Binder Substitutions at the Surface of an RNA Polymerase Sigma-24 Subunit

The target was RNA polymerase subunit sigma-24 from an Acidobacteriota bacterium, in a sequence that may cover only one domain of the protein. Sigma factors guide RNA polymerase to promoters. Every structure and every binding outcome described here was computed, and none was measured in a laboratory.

Target sequence: MSTAETLFIAHQPAVLRYLTRVVGQADTARDLTQEVFLRVSRSSIPAAGVGELRGWIFRIARNLALNHLRDAAARPATVALTDVAVQAAGQEIGVSVQQALDSLESLDRDIFVFRETAGLSYAEIASACELTVDAVRSRLHRARVQLRDVLSAEVAQQRAAGVRLTRGEP

The starting design was a 71-residue helical minibinder.

Starting design: MIDEEIEEYHKKYPKGLSAENLKYLDELYENGLSSVEIYFILKKRFKSVRKMSLDEFFEVLDFFLDFKQKQ

Computed backbone of the complex, before any changes:
């Protein structure tokens, strides 16, 4: 039973969720996820705690995502949502959330997505980003505040305008 | 998300999200949606969720993420 197989089974779902969110296309996210674990299998796996191992895996995933986005010329405007999410909330919620995420500093955005979409612990994020846990907490708090302010203003505007939902928010 | 997690959540937050809300949350999360997207979807789908602030929702998410990481 290989250590690389063990790491794949344990971490592939979270890596896939992270990559799906960052690159916006399910097929691309699956391909990059496979490449993450190919690199894990070719590497000397660090003799470290579980959180440090997961942090290392997610650092690989982040580097692959950044390389892909640089080569792809443009990030997709739509999020990698299921039809359930599109039908339930409309396409505008996904676009608004992606635009709000894009307004964050790059490191704050990565920390937010690691936590909120991939489910990493603060210690794992600290390892992946080479920060202290306190710095991760501070940056995550800042990201959540910024997103809250942007998105709450949109909700308040919809409430003041009544019950009608508008597409193509100006 | 298993019934044990939901039971522990309701001990800490007796007026929090219902089991129905939480199972739908889990479904959306497993499909790759962010917490913020899920928050707005839940608020539109369930009248009982409309009063929840985004900060309160982040607490819900942190509860379950911290619980799952002990697995």
């Amino acid at each position: 039973m290989s250590t690389a197989e063990t790491l794949f089974i344990a971490h592939q779902p979270a890596v896939l969720r992270y990559l799906t969110r960052v690159v916006g296309q399910a097929d691309t996210a699956r391909d990059l996820t496979q490449e993450v674990f190919l690199r894990v299998s070719r590497s000397s796996i660090p003799a470290a705690g579980v959180g440090e191992l997961r942090g290392w895996i997610f650092r690989i995933a982040r580097n692959l995502a950044l390389n892909h986005l640089r080569d792809a010329a443009a990030r997709p405007a739509t999020v990698a949502l299921t039809d359930v999410a599109v039908q339930a909330a409309g396409q505008e919620i996904g676009v608004s959330v992606q635009q709000a995420l894009d307004s964050l500093e790059s490191l704050d955005r990565d920390i937010f997505v690691f936590r909120e979409t991939a489910g990493l612990s603060y210690a794992e994020i600290a390892s992946a980003c080479e920060l202290t846990v306190d710095a991760v907490r501070s940056r995550l708090h800042r990201a959540r505040v910024q997103l809250r302010d942007v998105l709450s203003a949109e909700v308040a505007q919809q409430r003041a305008a009544g019950v009608r939902l508008t597409r193509g928010e100006p | 998300m298993i019934d044990e997690e939901i039971e522990e959540y309701h001990k800490k937050y007796p007026k929090g999200l219902s089991a129905e809300n939480l199972k739908y949350l889990d479904e959306l999360y497993e499909n790759g949606l962010s917490s913020v997207e899920i928050y707005f979807i839940l608020k539109k789908r369930f009248k009982s969720v409309r009063k929840m602030s985004l900060d309160e929702f982040f607490e819900v998410l942190d509860f379950f993420l911290d619980f799952k990481q002990k697995q």

In its modelled complex, the binder met the target mainly through its helices 2, 3 and 5. On helix 3, V36, F40 and I41 lay against a nonpolar target surface that included A88, A89, I93, V97 and L151, while S35 hydrogen-bonded to target E116 and E37 formed a salt bridge with target R21. On helix 5, L54 and D55 met target R148, F58 sat among target F112, E116 and R144, and D62 and D66 paired with target arginines. Near the end of that helix, the Q69 side chain hydrogen-bonded to the backbone of target G119. On helix 2, Y29 did the same with the backbone of target T117.

Each mutant was compared with the template, meaning the design with the best predicted binding up to that point. Substitutions were carried forward only when their mutant replaced the template.

1. Looking at F to L at position 58, the predicted binding verdict was unfavorable, and the template was kept. F58, on binder helix 5, had rested against target F112, E116 and R144. The model did not settle on a reliable placement for L58, so its new contacts cannot be described. Leucine is nonpolar but lacks an aromatic ring, and the loss of that ring may explain the result.

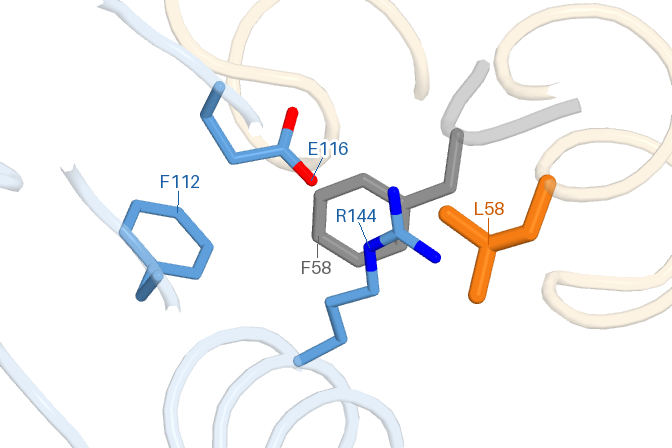
Close-up of F to L at position 58, with the old side chain in gray, the new one in orange and target residues F112, E116 and R144 in blue. The close-ups each come from a single predicted structure, whose polar contacts are dashed; some don't hold up in repeat predictions, and the text doesn't count them.

2. As far as binding the target goes, the pair V to K at position 36 and F to E at position 40 was predicted to be severely detrimental, so the template did not change. Both residues lie on binder helix 3, where V36 had touched target V97 and F40 had touched target I93 and L151. Neither new side chain was placed reliably. Putting charged groups against nonpolar neighbors probably carried a cost, though the pair does not show which substitution mattered more.

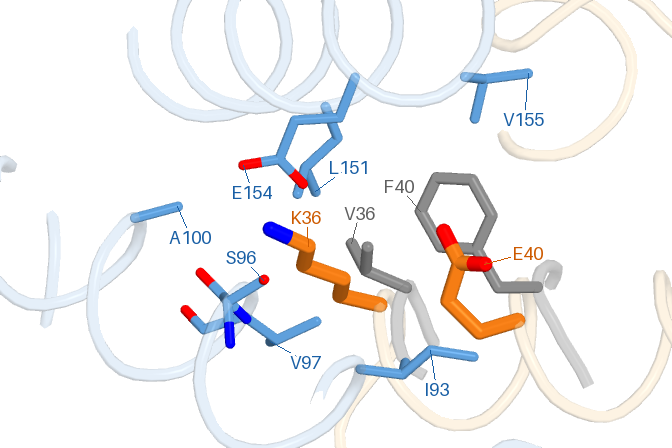
Close-up of V to K at position 36 and F to E at position 40, laid onto the earlier design's pose, with target residues including I93, V97 and L151.

3. Flagging V to E at position 36, F to E at position 40 and Q to E at position 69: probably far looser than the template, which stayed in place. The first two sites had supplied nonpolar contact with target V97, I93 and L151. On helix 5, Q69 had hydrogen-bonded to the backbone of target G119 and touched S121. None of the three glutamates had a trustworthy placement. Negative charge on the nonpolar helix 3 surface is a likely contributor, but the share due to position 69 cannot be separated.

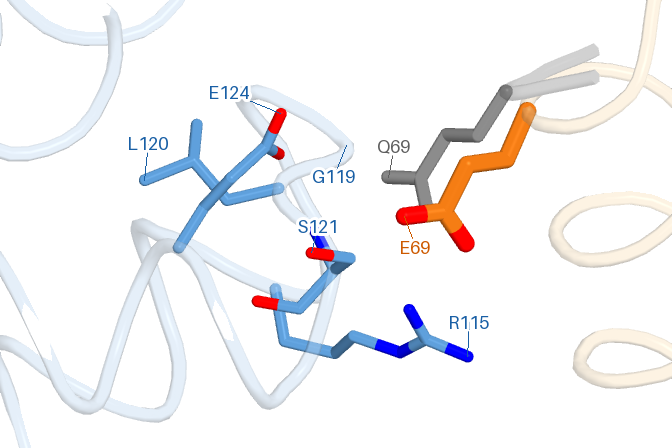
Close-up of Q to E at position 69, laid onto the earlier design's pose, with target residues including G119, L120 and S121.

4. With E to R at position 30, R to K at position 50 and F to M at position 58 in the binder, its complex with the target was predicted to form less readily, and the template stood. Positions 30 and 50 made little or no contact before or after. M58 kept its contact with target R144 but not those with F112 and E116. The binder also shifted: L54 gained contact with target R144, while V36 lost V97 and D55 lost its salt bridge with R148. Methionine's lack of an aromatic ring may have contributed, though three substitutions were made together.

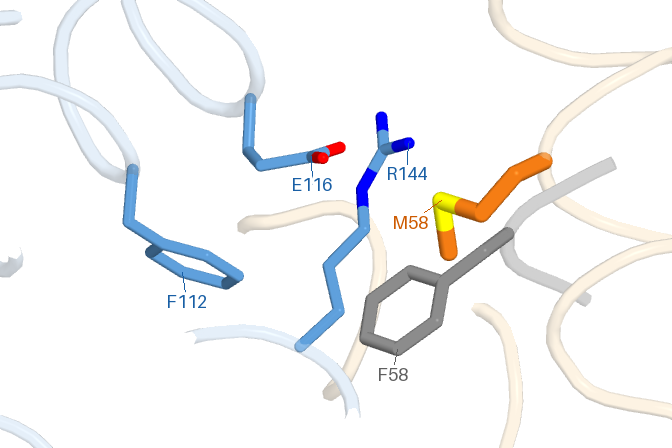
Close-up of F to M at position 58, with target residues F112, E116 and R144.

5. When S to H at position 35 and V to A at position 36 were put into the binder, predicted affinity for the target fell, leaving the template unchanged. These neighbors begin helix 3. S35 had hydrogen-bonded to target E116, and V36 had lain against target V97. The model was unsure of both replacements. Alanine offers less nonpolar surface than valine and histidine is much bulkier than serine, so either change could have hurt.

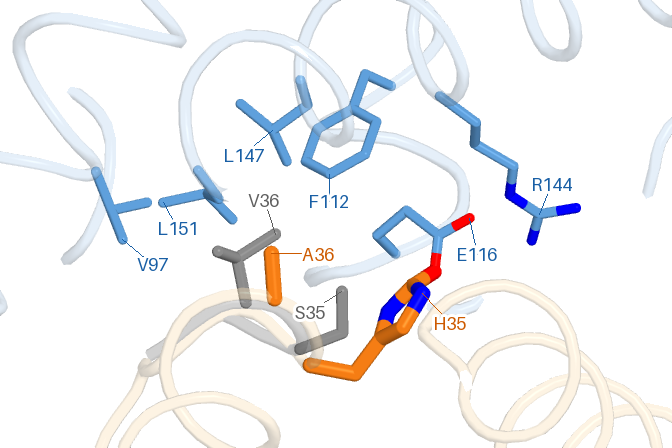
Close-up of S to H at position 35 and V to A at position 36, with target residues including V97, F112 and E116.

6. Relative to the template, L to F at position 28, R to G at position 50 and Q to Y at position 69 made the predicted interaction with the target weaker, and none was carried forward. L28 and R50 had only marginal contacts, with target V84 and R159, and both were lost. At position 69, tyrosine lay against target R54 and G119, but the glutamine's hydrogen bond to the G119 backbone was gone. That loss is a plausible reason, although the substitutions were not tested separately.

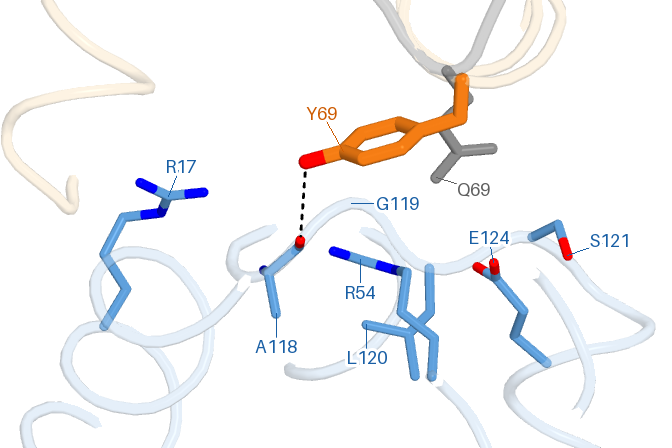
Close-up of Q to Y at position 69, with target residues including R54, G119 and S121.

7. Looking at K to P at position 47 together with L to V at position 65, the predicted binding verdict was favorable, and this mutant became the template. Position 47, on helix 4, had no lasting target contact in either version. On helix 5, L65 had touched target R115, while V65 touched both R115 and G119. The smaller valine may have suited this spot better, but the contacts do not reveal what the proline did, so the gain belongs to the pair.

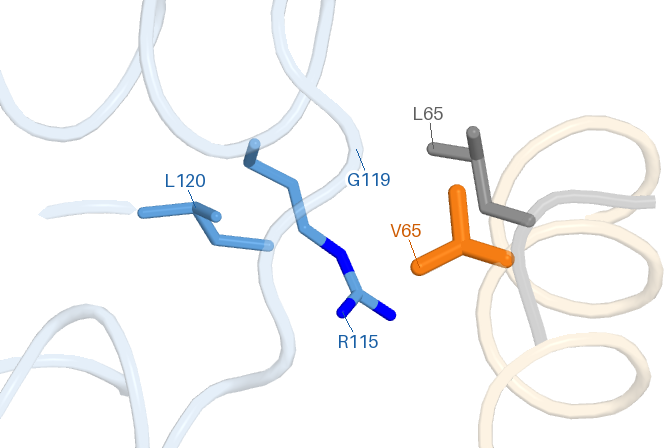
Close-up of L to V at position 65, with target residues R115, G119 and L120.

8. As far as binding the target goes, L to R at position 54 was predicted to be severely detrimental, and the template was retained. L54, on helix 5, had rested against target R148. The arginine had no dependable placement. Since both residues would now carry positive charge, repulsion is a reasonable inference, and here no other substitution clouds the comparison.

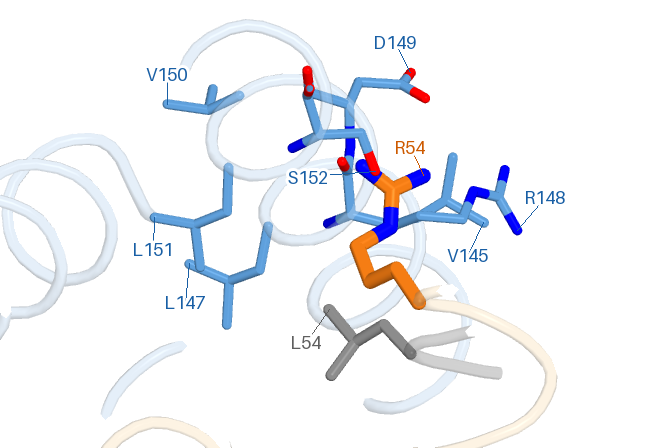
Close-up of L to R at position 54, laid onto the earlier design's pose, with target residues including L147, R148 and L151.

9. Flagging L to E at position 54 and F to D at position 58: probably looser than the template, which was kept. E54 still touched target R148, and D58 formed a salt bridge with R148 while touching R144. The binder shifted, however. S34 gained contact with target F112, the S35 backbone hydrogen-bonded to E116, and V36 reached L147, but Y29 lost its contacts with T117 and its hydrogen bond to the G119 backbone. The added charge pairing apparently did not make up for the lost nonpolar and helix 2 contacts.

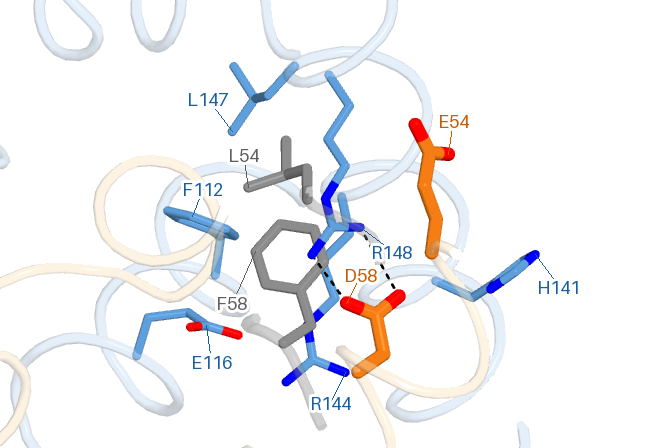
Close-up of L to E at position 54 and F to D at position 58, with target residues including F112, R144 and R148.

10. With L to F at position 33, V to L at position 65 and D to L at position 66 in the binder, its complex with the target was predicted to form far less readily, so the template remained. L33, in the loop before helix 3, had touched target A85. V65 had met R115 and G119, and D66 had formed a salt bridge with R115. None of the new side chains was confidently positioned. Leucine cannot replace the charge of D66, which may explain part of the drop.

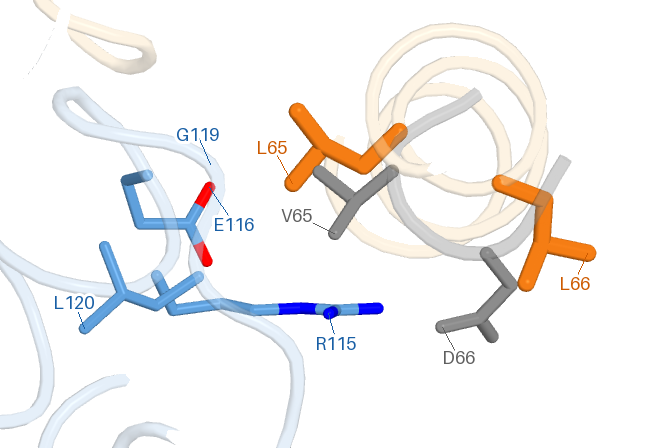
Close-up of V to L at position 65 and D to L at position 66, with target residues R115, E116, G119 and L120.

11. When Y to D at position 29, S to T at position 34 and L to I at position 54 were put into the binder, predicted affinity for the target fell, and the template held its place. Y29 had touched target R17 and T117 and hydrogen-bonded to the backbones of T117 and G119, whereas D29 made only faint contacts. T34 gained R21 and F112, and I54 still met R148. The loss of the large aromatic side chain at position 29 is the likeliest reason, though it was not isolated.

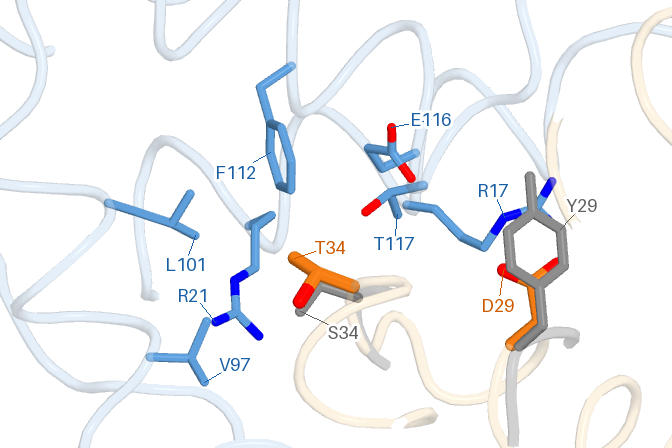
Close-up of Y to D at position 29 and S to T at position 34, with target residues including R17, F112 and T117.

12. Relative to the template, S to N at position 34 made the predicted interaction with the target stronger, and the mutant became the new template. In the loop before helix 3, S34 had made only faint contact, while N34 lay against target F112 and E116. The backbones of G32 and S35 gained hydrogen bonds to target R21 and E116. Y29 lost its hydrogen bond to the T117 backbone, and V36 lost F112. The larger polar side chain probably filled this spot better, and the gain came from this substitution alone.

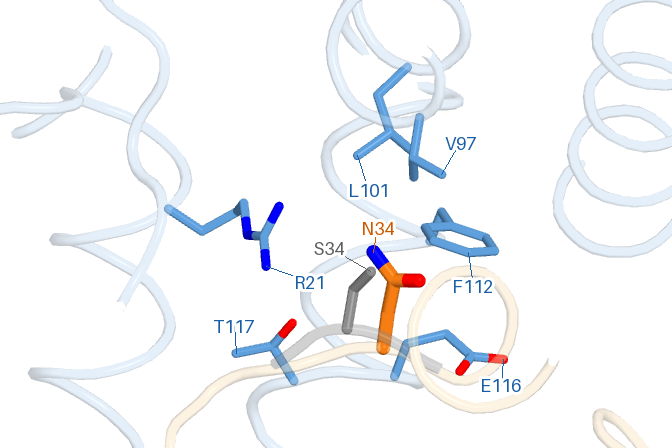
Close-up of S to N at position 34, with target residues including R21, F112 and E116.

13. Looking at Y to E at position 24, Y to F at position 29 and L to F at position 61, the predicted binding verdict was favorable, and all three were carried into the template. E24 lost a faint contact with target A88. F29 settled against T117 and G119, where Y29 had touched its surroundings only lightly. F61 kept E116 but lost R115. Elsewhere, Q69 regained its hydrogen bond to the G119 backbone, while N34 lost E116 and F58 lost F112. Firmer aromatic contact at position 29 may have helped, but the three effects cannot be separated.

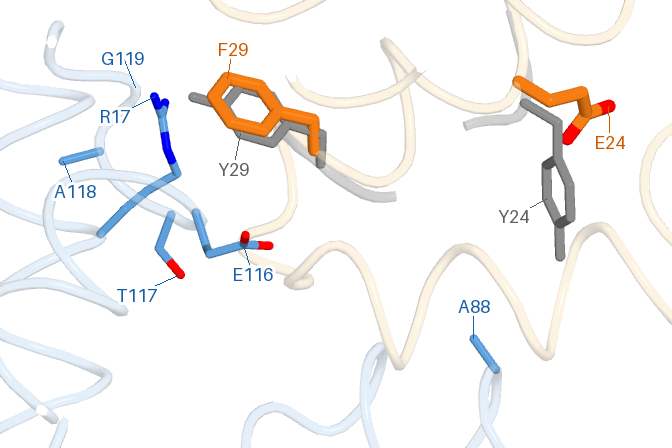
Close-up of Y to E at position 24 and Y to F at position 29, with target residues including A88, T117 and G119.

14. As far as binding the target goes, I to Q at position 41 with F to Y at position 61 was predicted to be detrimental, and the template was not replaced. I41 had lain against target A88 and A89, and Q41 instead hydrogen-bonded to the A89 backbone. Y61 kept its contact with E116 and added a hydrogen bond to that residue's backbone. N31 and L33 lost V84, and L33 also lost A85. Placing a polar side chain against two alanines may have cost more than the new hydrogen bonds returned.

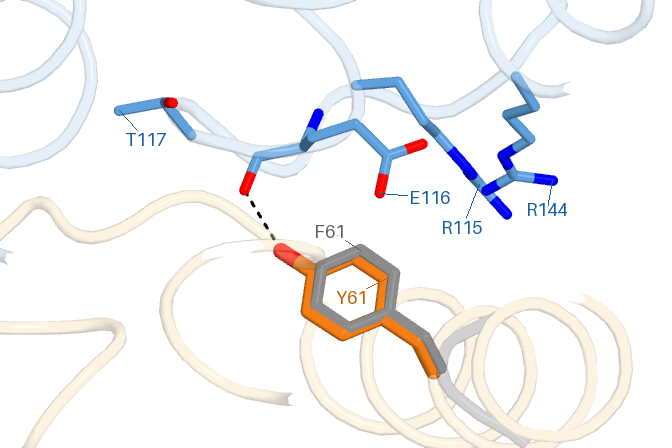
Close-up of F to Y at position 61, with target residues R115, E116, T117 and R144.

15. Flagging N to I at position 31 and S to K at position 35: probably far looser than the template, which was left as it was. N31, on helix 2, had touched target V84, and S35 had hydrogen-bonded to E116 through both its side chain and its backbone. Neither replacement was placed with confidence. Lysine is opposite in charge to E116, so repulsion from that residue does not explain the drop. Lysine's much greater size is one possible cause.

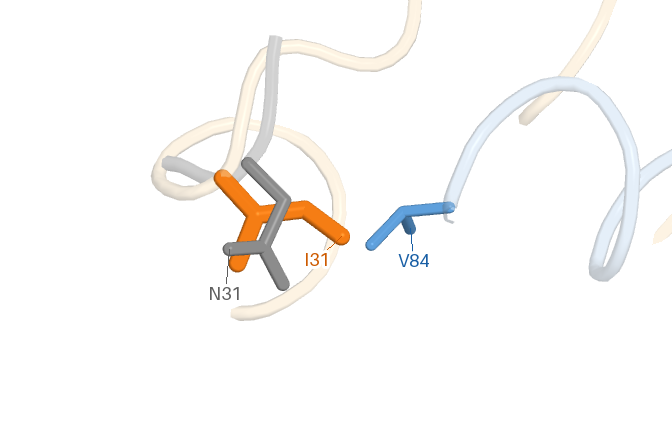
Close-up of N to I at position 31, laid onto the earlier design's pose, with target residue V84.

16. With H to Q at position 10, L to E at position 54 and Q to D at position 69 in the binder, its complex with the target was predicted to form less readily, and the template was unchanged. Position 10 had no lasting contact in either version. E54 formed a salt bridge with target R148, and D69 formed one with R54 but sat near the like-charged E124. The binder shifted, and F29 lost T117 and G119 while E30 lost its salt bridge with R17. The new charge pairs apparently did not offset those losses.

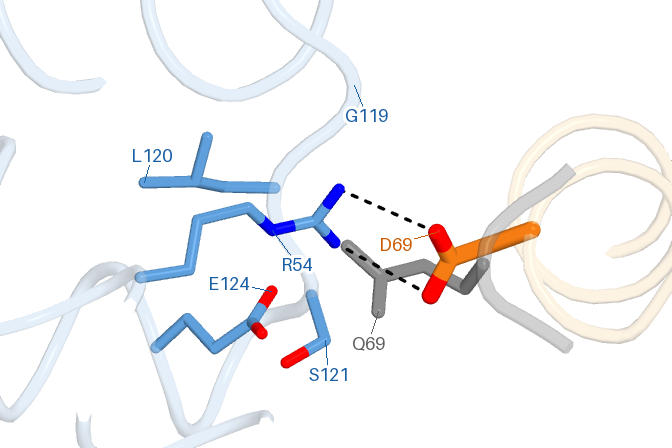
Close-up of Q to D at position 69, with target residues including R54, G119 and E124.

The best predicted design was therefore the mutant from paragraph 13. It combined Y24E, Y29F, S34N, K47P, L61F and L65V, and its predicted binding was far better than that of the starting design.

Final design: MIDEEIEEYHKKYPKGLSAENLKELDELFENGLNSVEIYFILKKRFPSVRKMSLDEFFEVFDFFVDFKQKQ

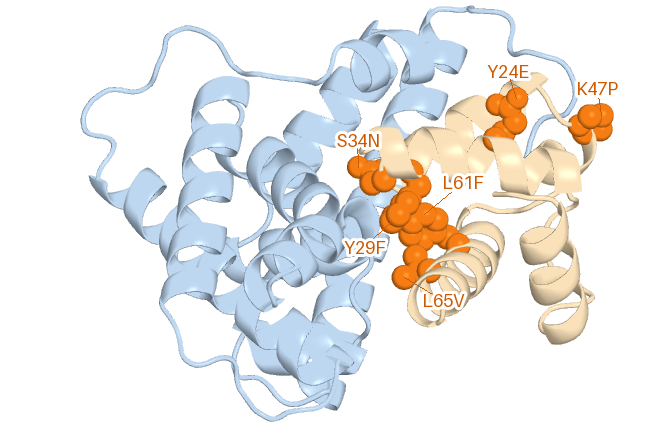
The whole final complex, with the target in pale blue, the binder in pale orange and the side chains that differ from the start shown as orange spheres.

What this target wants from a binder, as far as the predictions favor, is a nonpolar helix 3 flanked by well-placed polar and acidic groups. V36, F40 and I41 face target A88, A89, I93, V97, L147 and L151. Charged or smaller replacements at position 36, glutamate at 40 and glutamine at 41 all appeared in losing mutants, though always in company.

On helix 5, phenylalanine is favored at position 58: leucine alone lowered predicted binding, and methionine and aspartate also lost in combinations. Leucine is favored at position 54 beside target R148. Arginine there was severely unfavorable by itself, and glutamate did not help even when it paired with R148. Valine at 65 and phenylalanine at 61 came in with improved mutants, but neither was isolated.

Acidic side chains suit the target's arginines. E30, E37, D55, D62 and D66 pair with R17, R21, R148, R115 and R144 in the final model, although most of these positions were never tested alone. Glutamine at 69 hydrogen-bonds to the G119 backbone, and glutamate, tyrosine and aspartate there all appeared in losing mutants.

Around the loop before helix 3, asparagine at 34 has the clearest support, since it improved the prediction alone. Serine at 35 is best kept small and polar near E116, and an aromatic residue at 29 looks preferable to aspartate. The main things to avoid are charge on the nonpolar face of helix 3, positive charge beside R148, and new salt bridges bought at the expense of established contacts.